Side-chain substitutions in a minibinder against a bacterial dUTPase

The target was a bacterial deoxyuridine 5'-triphosphate nucleotidohydrolase (dUTPase).

Target sequence: MKVKVINHSNNELPQYATPMSAGMDLRAFTDEPITIMPGERKLIHSCINIQLPEGYELQVRPRSGLALKHGITLTNAPGTVDADYRGDVGAIVHNLGTEPFVVNNGDRICQIVAKEYVKIEWEETDSLDSTERGEGGFNSTGIK

Starting binder sequence: GELTPAEKAEILAKFAYLSEEAYADLPGESEEDVEEIIAAYRRFIAYYSSRNPEAAELLRPFLRLFERILAEKRRRR

The predicted pose of the binder on its target:
Amino acid sequence: MKVKVINHSNNELPQYATPMSAGMDLRAFTDEPITIMPGERKLIHSCINIQLPEGYELQVRPRSGLALKHGITLTNAPGTVDADYRGDVGAIVHNLGTEPFVVNNGDRICQIVAKEYVKIEWEETDSLDSTERGEGGFNSTGIK
Amino acid sequence: GELTPAEKAEILAKFAYLSEEAYADLPGESEEDVEEIIAAYRRFIAYYSSRNPEAAELLRPFLRLFERILAEKRRRR
């Protein structure tokens, strides 16, 4: 899928690490190092702008292993970038850790994943078709 | 200062999400990375034990799971 991008940063654009990767790492763009103290939240800019096709969102997720080592997460994870958003793709980084976390220019601060979505059209009804699961919610279908 | 109930709940939810992703990912990570994450979780538990006890108690079962993953990796090398 082609996505129009404007790169206002001095960093390379995000890339897939392998042919099987579902997401790309997003790099921070900053003039000076940004320190996020324990408990703090700060907006970190990438300074790239994108135009997603209609029917697609960009999910913004924490980087798993690195985030765990430092307790770094995002305020709204997973975040959603809508197809009509033209602003900076950024992340509100939240430090749940116990030590200051420093963001330098070019650091890979989060993961981005493009996802296709479908819109719901409600068909209101008084009844639903039966299934083996029904309304049980917990293994009421038995063993298979 | 002191964490509000809303702040405590937010931290708890974020650690729950982060820990579940870690548990799914760690079997594929190096021994060194798993060791670093275990060390981080011990620090988180110590830090939050007085500040957000529910978060510390959430993290303890995950720490034990991560320790089992490390032990399994060491058995296979």

All structures and effects on binding described here were predicted by computation, and none was measured in a laboratory.

The first candidate, F15I/L18I, was inferior by the score to the starting design, which remained the incumbent. In the binder's first helix, F15 had rested against target L96 and L18 against target A67. With isoleucine at both positions, the binder could not be placed on the target with confidence. Both sites stayed hydrophobic, which suggested a problem of size or shape, although this pair alone could not show where.

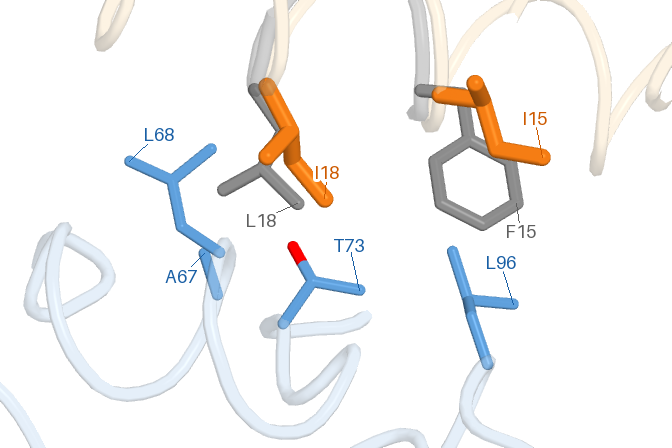
F15I/L18I near target A67, L68, T73 and L96, with old side chains in gray, new ones in orange and target residues in blue. Throughout, dashed lines are the polar contacts of just the one model drawn; the discussion ignores those that don't recur across predictions.

F44W, in the second helix, underperformed in silico and was set aside. The phenylalanine had lain against target H70, G71 and G97, whereas the tryptophan variant yielded no reliable complex. Glycines let a ring approach the backbone closely, and the larger indole may not have fitted the same surface.

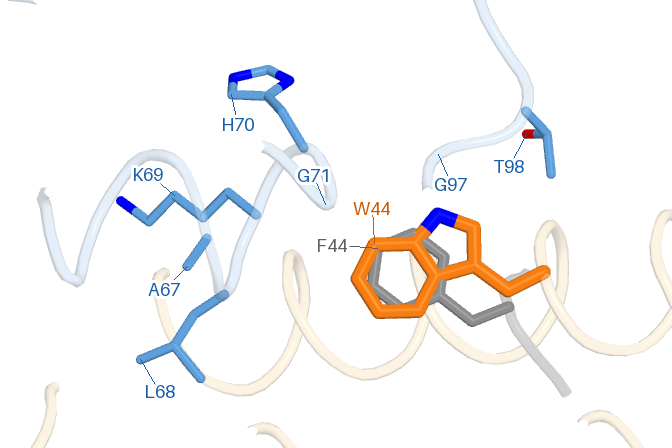
F44W beside target H70, G71, G97 and their neighbors.

The pair F15L/Y47Q also proved inferior to the starting design by the score. Binder F15 had met target L96, and binder Y47 had met target T98. The candidate's binding mode was uncertain, and the loss of either aromatic ring, or both, could have been responsible.

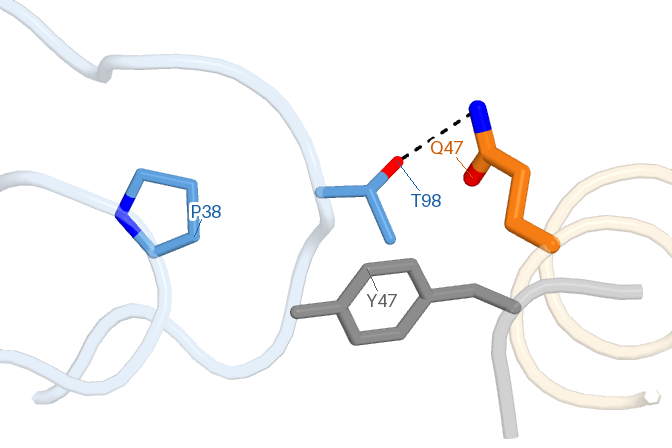
Y47Q with target P38 and T98.

L18I alone outperformed the starting design in silico and became the incumbent. Isoleucine kept the contact with target A67, and the neighboring binder residue Y17 gained one with target P62. Branching closer to the backbone may have seated this part of the helix more favorably. The result also pointed to F15I as the likely liability in the first candidate.

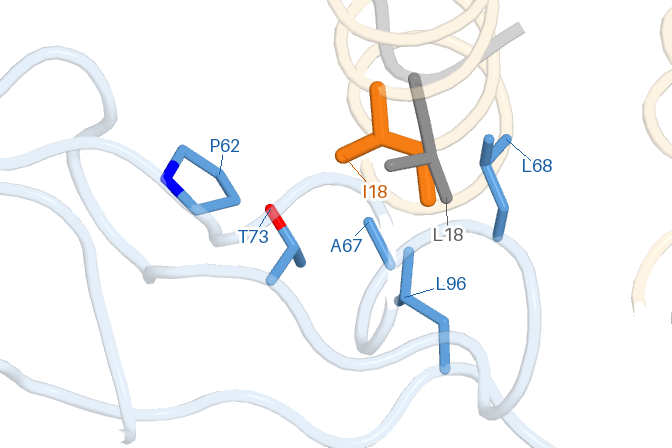
L18I among target P62, A67, L68, T73 and L96.

With A22G, the design was far superior by the score, and the substitution was carried forward. In the first helix, the alanine methyl had pressed against target S64 and L68, which glycine only grazed. Glycine usually costs a helix some stability, and reduced contact did not itself explain the gain. One possibility was that removing the methyl let the surrounding residues settle more comfortably on the target.

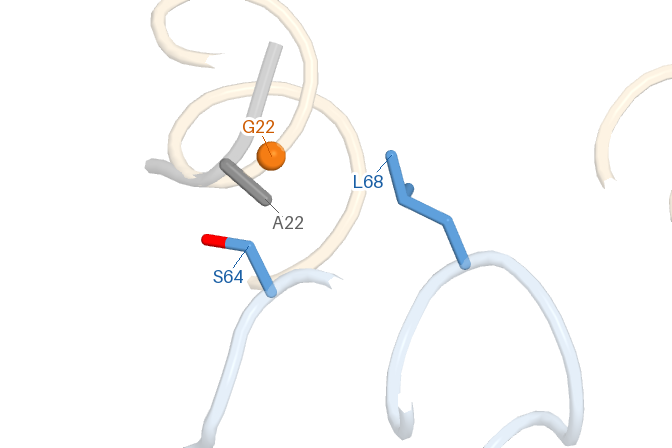
A22G opposite target S64 and L68.

E36F underperformed the new incumbent in silico by a wide margin. From the second helix, E36 had lain along target K69 and formed a salt bridge with it. Phenylalanine offered no negative charge to the lysine, a plausible reason why no dependable bound arrangement emerged.

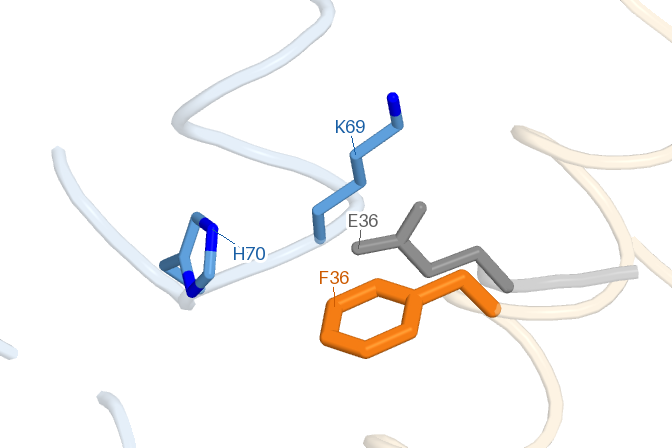
E36F near target K69 and H70, with the variant laid onto the earlier design's pose.

The next candidate, I18A, was far inferior by the score. Where isoleucine had sat firmly against target A67, alanine scarcely reached A67 or L68. Trimming a side chain had helped at binder position 22, but position 18 apparently needed enough bulk to span the gap.

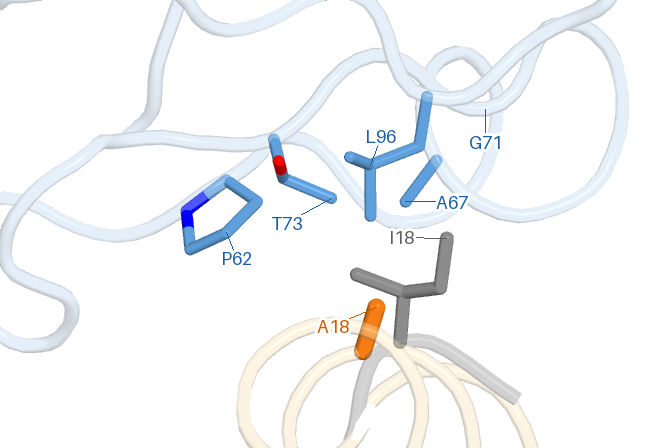
I18A with target P62, A67, G71, T73 and L96.

F15S/E36Q greatly underperformed in silico and was discarded. It put a small polar group in place of the ring that had covered target L96, and it neutralized a partner of target K69. The modelled complex was too uncertain to interpret, and the costs of the two substitutions could not be separated.

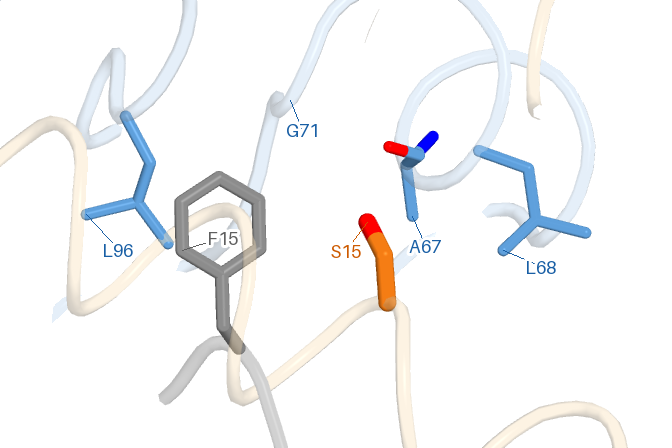
F15S superimposed on the earlier design's pose, near target A67, L68, G71 and L96.

The first-helix pair E20R/E21T was superior by the score, and both substitutions were kept. Binder position 20 had no persistent contact with the target as either glutamate or arginine. E21 had formed a salt bridge with target R61, while T21 merely brushed target S64. The contacts therefore did not explain the gain, and neither substitution could be credited alone, but this salt bridge was evidently dispensable in the model.

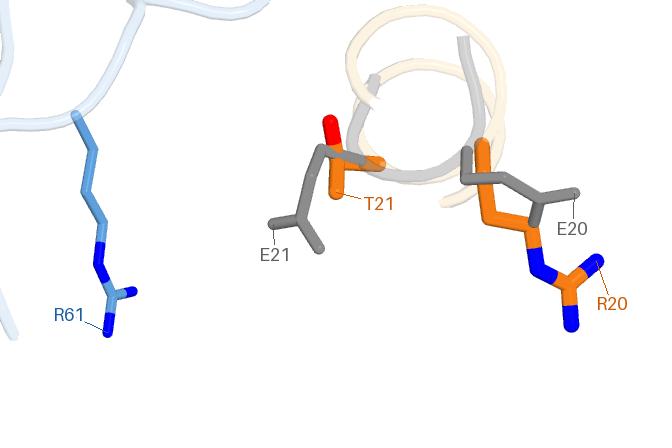
E20R/E21T shown with target R61.

Against this incumbent, K14H/I37Q was far inferior by the score. Although close to the like charge of target R41, binder K14 had nestled against target T73, T75 and L96, with hydrogen bonds to H94 and to the backbone of L74 and T75. Binder I37 had leaned on target L68 and K69. The candidate had no trustworthy placement. Histidine probably lacked the reach to reproduce the lysine's network, and glutamine brought polarity to a nonpolar contact, so either could have done the damage.

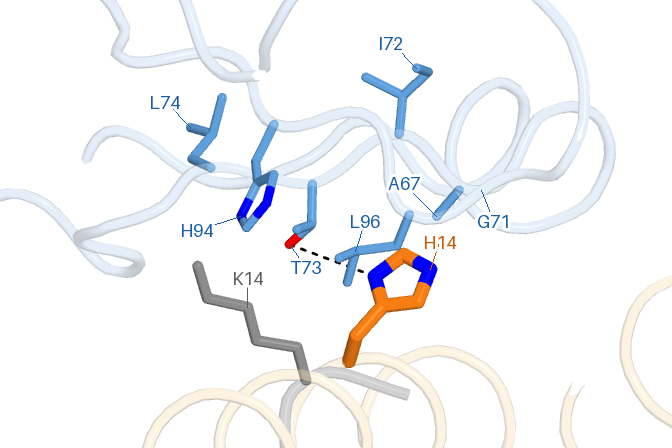
K14H among target residues including T73, L74, H94 and L96.

F44S/Y47N underperformed heavily in silico. The two rings, about a turn apart on the second helix, had together covered target H70, G71, G97 and T98. With small polar residues in their place, the binder's position was unresolved. Loss of that broad covering surface was a likely cause, though each ring's share remained unknown.

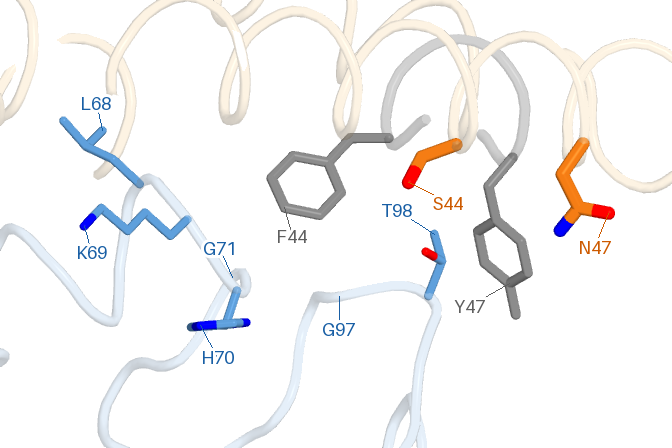
F44S/Y47N overlaid on the earlier design's pose, beside target H70, G71, G97 and T98.

The candidate I18L/I37L was far inferior to the incumbent by the score. Binder I18 had rested on target A67, and binder I37 on target L68 and K69, but the version with two leucines gave no convincing complex. Leucine and isoleucine have the same atoms and differ in where they branch, so shape rather than hydrophobicity was probably at issue. Restoring leucine at position 18 undid an earlier gain, and how much I37L added to the loss could not be determined.

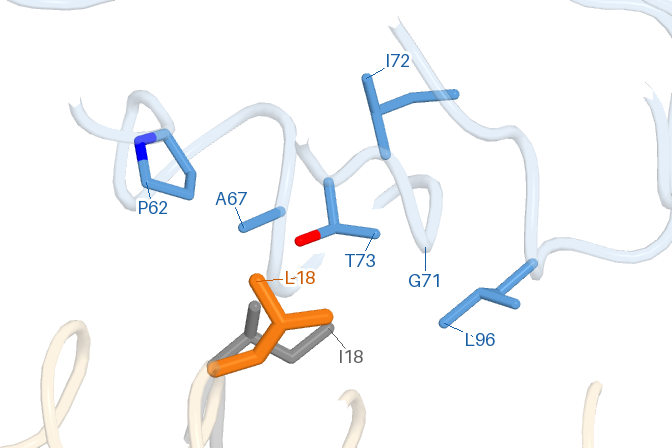
I18L near target P62, A67, G71, I72, T73 and L96.

Y23E/D25I, in the first helix, outperformed the incumbent in silico and replaced it. Binder Y23 had only skimmed target L68, and E23 made no lasting contact. At position 25, a hydrogen bond to target S64 gave way to nonpolar contact with L68. Binder I18 now reached L68 as well, while Y17 lost its contact with target P62. Fuller burial of the target leucine was a reasonable explanation, although neither substitution was tested alone.

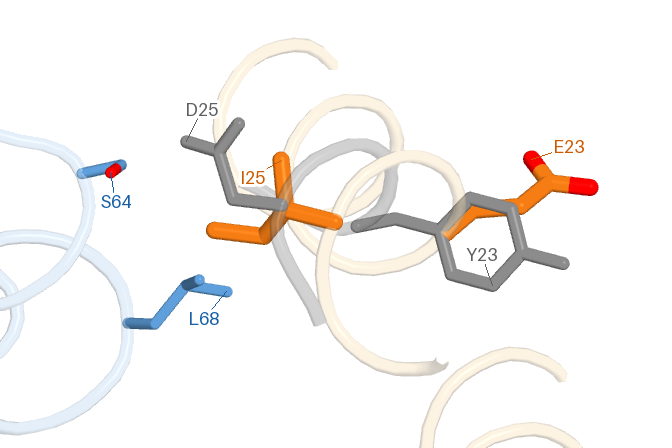
Y23E/D25I facing target S64 and L68.

With I37M, the design was far inferior by the score. From the second helix, the isoleucine had fitted against target L68 and K69, whereas the methionine variant could not be positioned reliably. Methionine is also nonpolar, but it is longer, unbranched and more flexible. This single substitution suggested that the site depended on the compact shape of isoleucine, in keeping with the earlier pairs that had placed glutamine or leucine there.

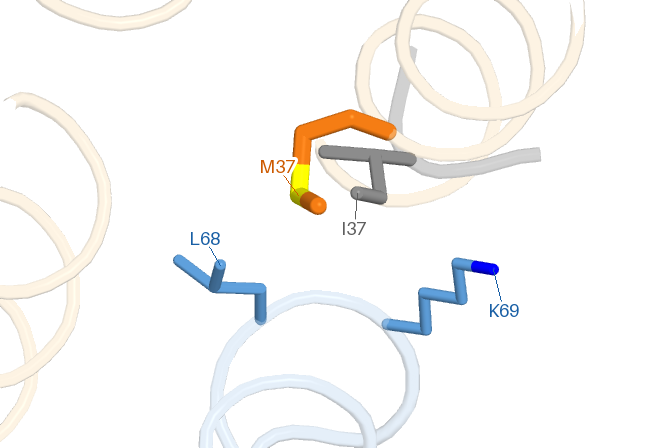
I37M beside target L68 and K69.

I18S fell well short, greatly underperforming the incumbent in silico. By this stage binder I18 lay against both target A67 and L68, and with serine the mode of binding became doubtful. A short side chain ending in a hydroxyl would be expected to cover those nonpolar groups poorly. The outcome agreed with the earlier loss on shortening the same residue to alanine.

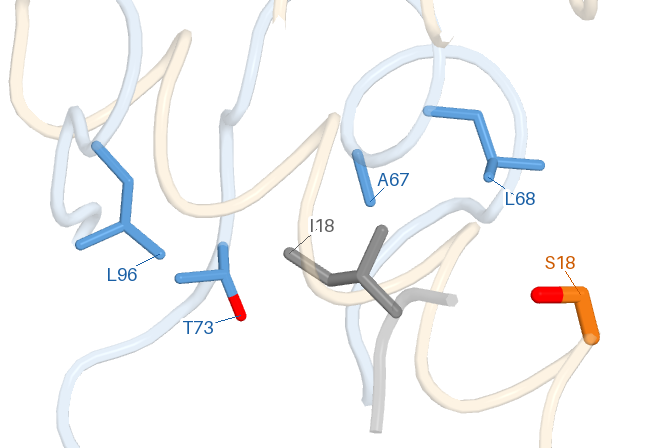
I18S laid onto the earlier design's pose, with target A67, L68, T73 and L96.

A40Y underperformed in silico by a large margin and was not kept. The alanine, in the second helix, had sat directly against target K69, and the tyrosine variant produced no well-defined complex. Where a methyl already reached the target, there was probably little room for a phenol ring, which may have crowded the lysine or held the helix away from it.

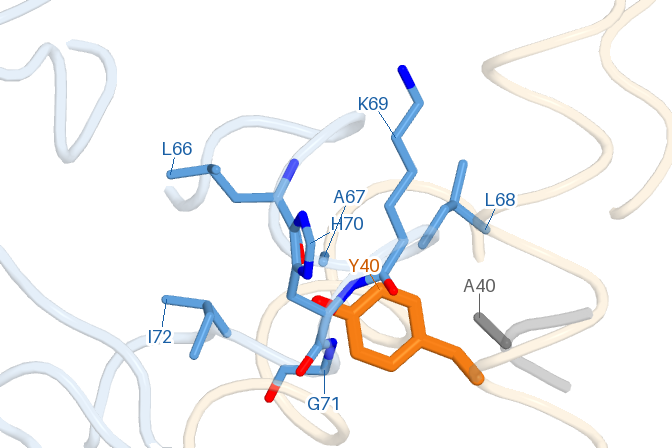
A40Y superimposed on the earlier design's pose, alongside target K69 and its neighbors from L66 to I72.

The best design overall was the incumbent established by Y23E/D25I. It carried L18I/E20R/E21T/A22G/Y23E/D25I, all in the first helix. It was far superior to the starting design by the score, and its interface was predicted with confidence.

Final binder sequence: GELTPAEKAEILAKFAYISRTGEAILPGESEEDVEEIIAAYRRFIAYYSSRNPEAAELLRPFLRLFERILAEKRRRR

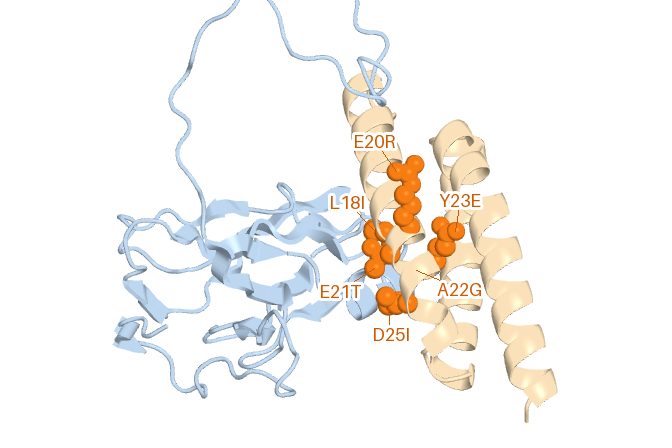
The whole final complex, with the target in pale blue, the binder in pale orange and the side chains that differ from the start as orange spheres.

Taken together, the predictions favored a binder that enclosed target A67, L68 and K69 with closely fitted side chains from two helices. Isoleucine was preferred at binder positions 18 and 37, and binder I25 and Y41 added to the cover over target L68, although I25 arrived in a pair and Y41 was never varied. Small residues suited the close approaches, with glycine at binder position 22 and alanine at 40. Target K69 was paired with the acidic binder residues D33 and E36, and both candidates that removed the charge at position 36 fared much worse. A salt bridge to target R61 was not required.

On the adjoining surface, the predictions favored keeping binder F15 on target L96, binder F44 over target H70, G71 and G97, and binder Y47 on target T98, together with the long lysine at binder position 14 that hydrogen-bonded to target H94 and the nearby backbone. The evidence for positions 14, 15 and 47 came only from paired substitutions. The salt bridge from binder E10 to target R41 and the hydrogen bond from binder Y48 to the backbone of target L96 persisted but went untested. The changes to avoid, according to the predictions, were shrinking the nonpolar anchors or making them polar, adding bulk at binder positions 40 and 44, giving up the acid at 36, and treating hydrophobic side chains of similar size as interchangeable.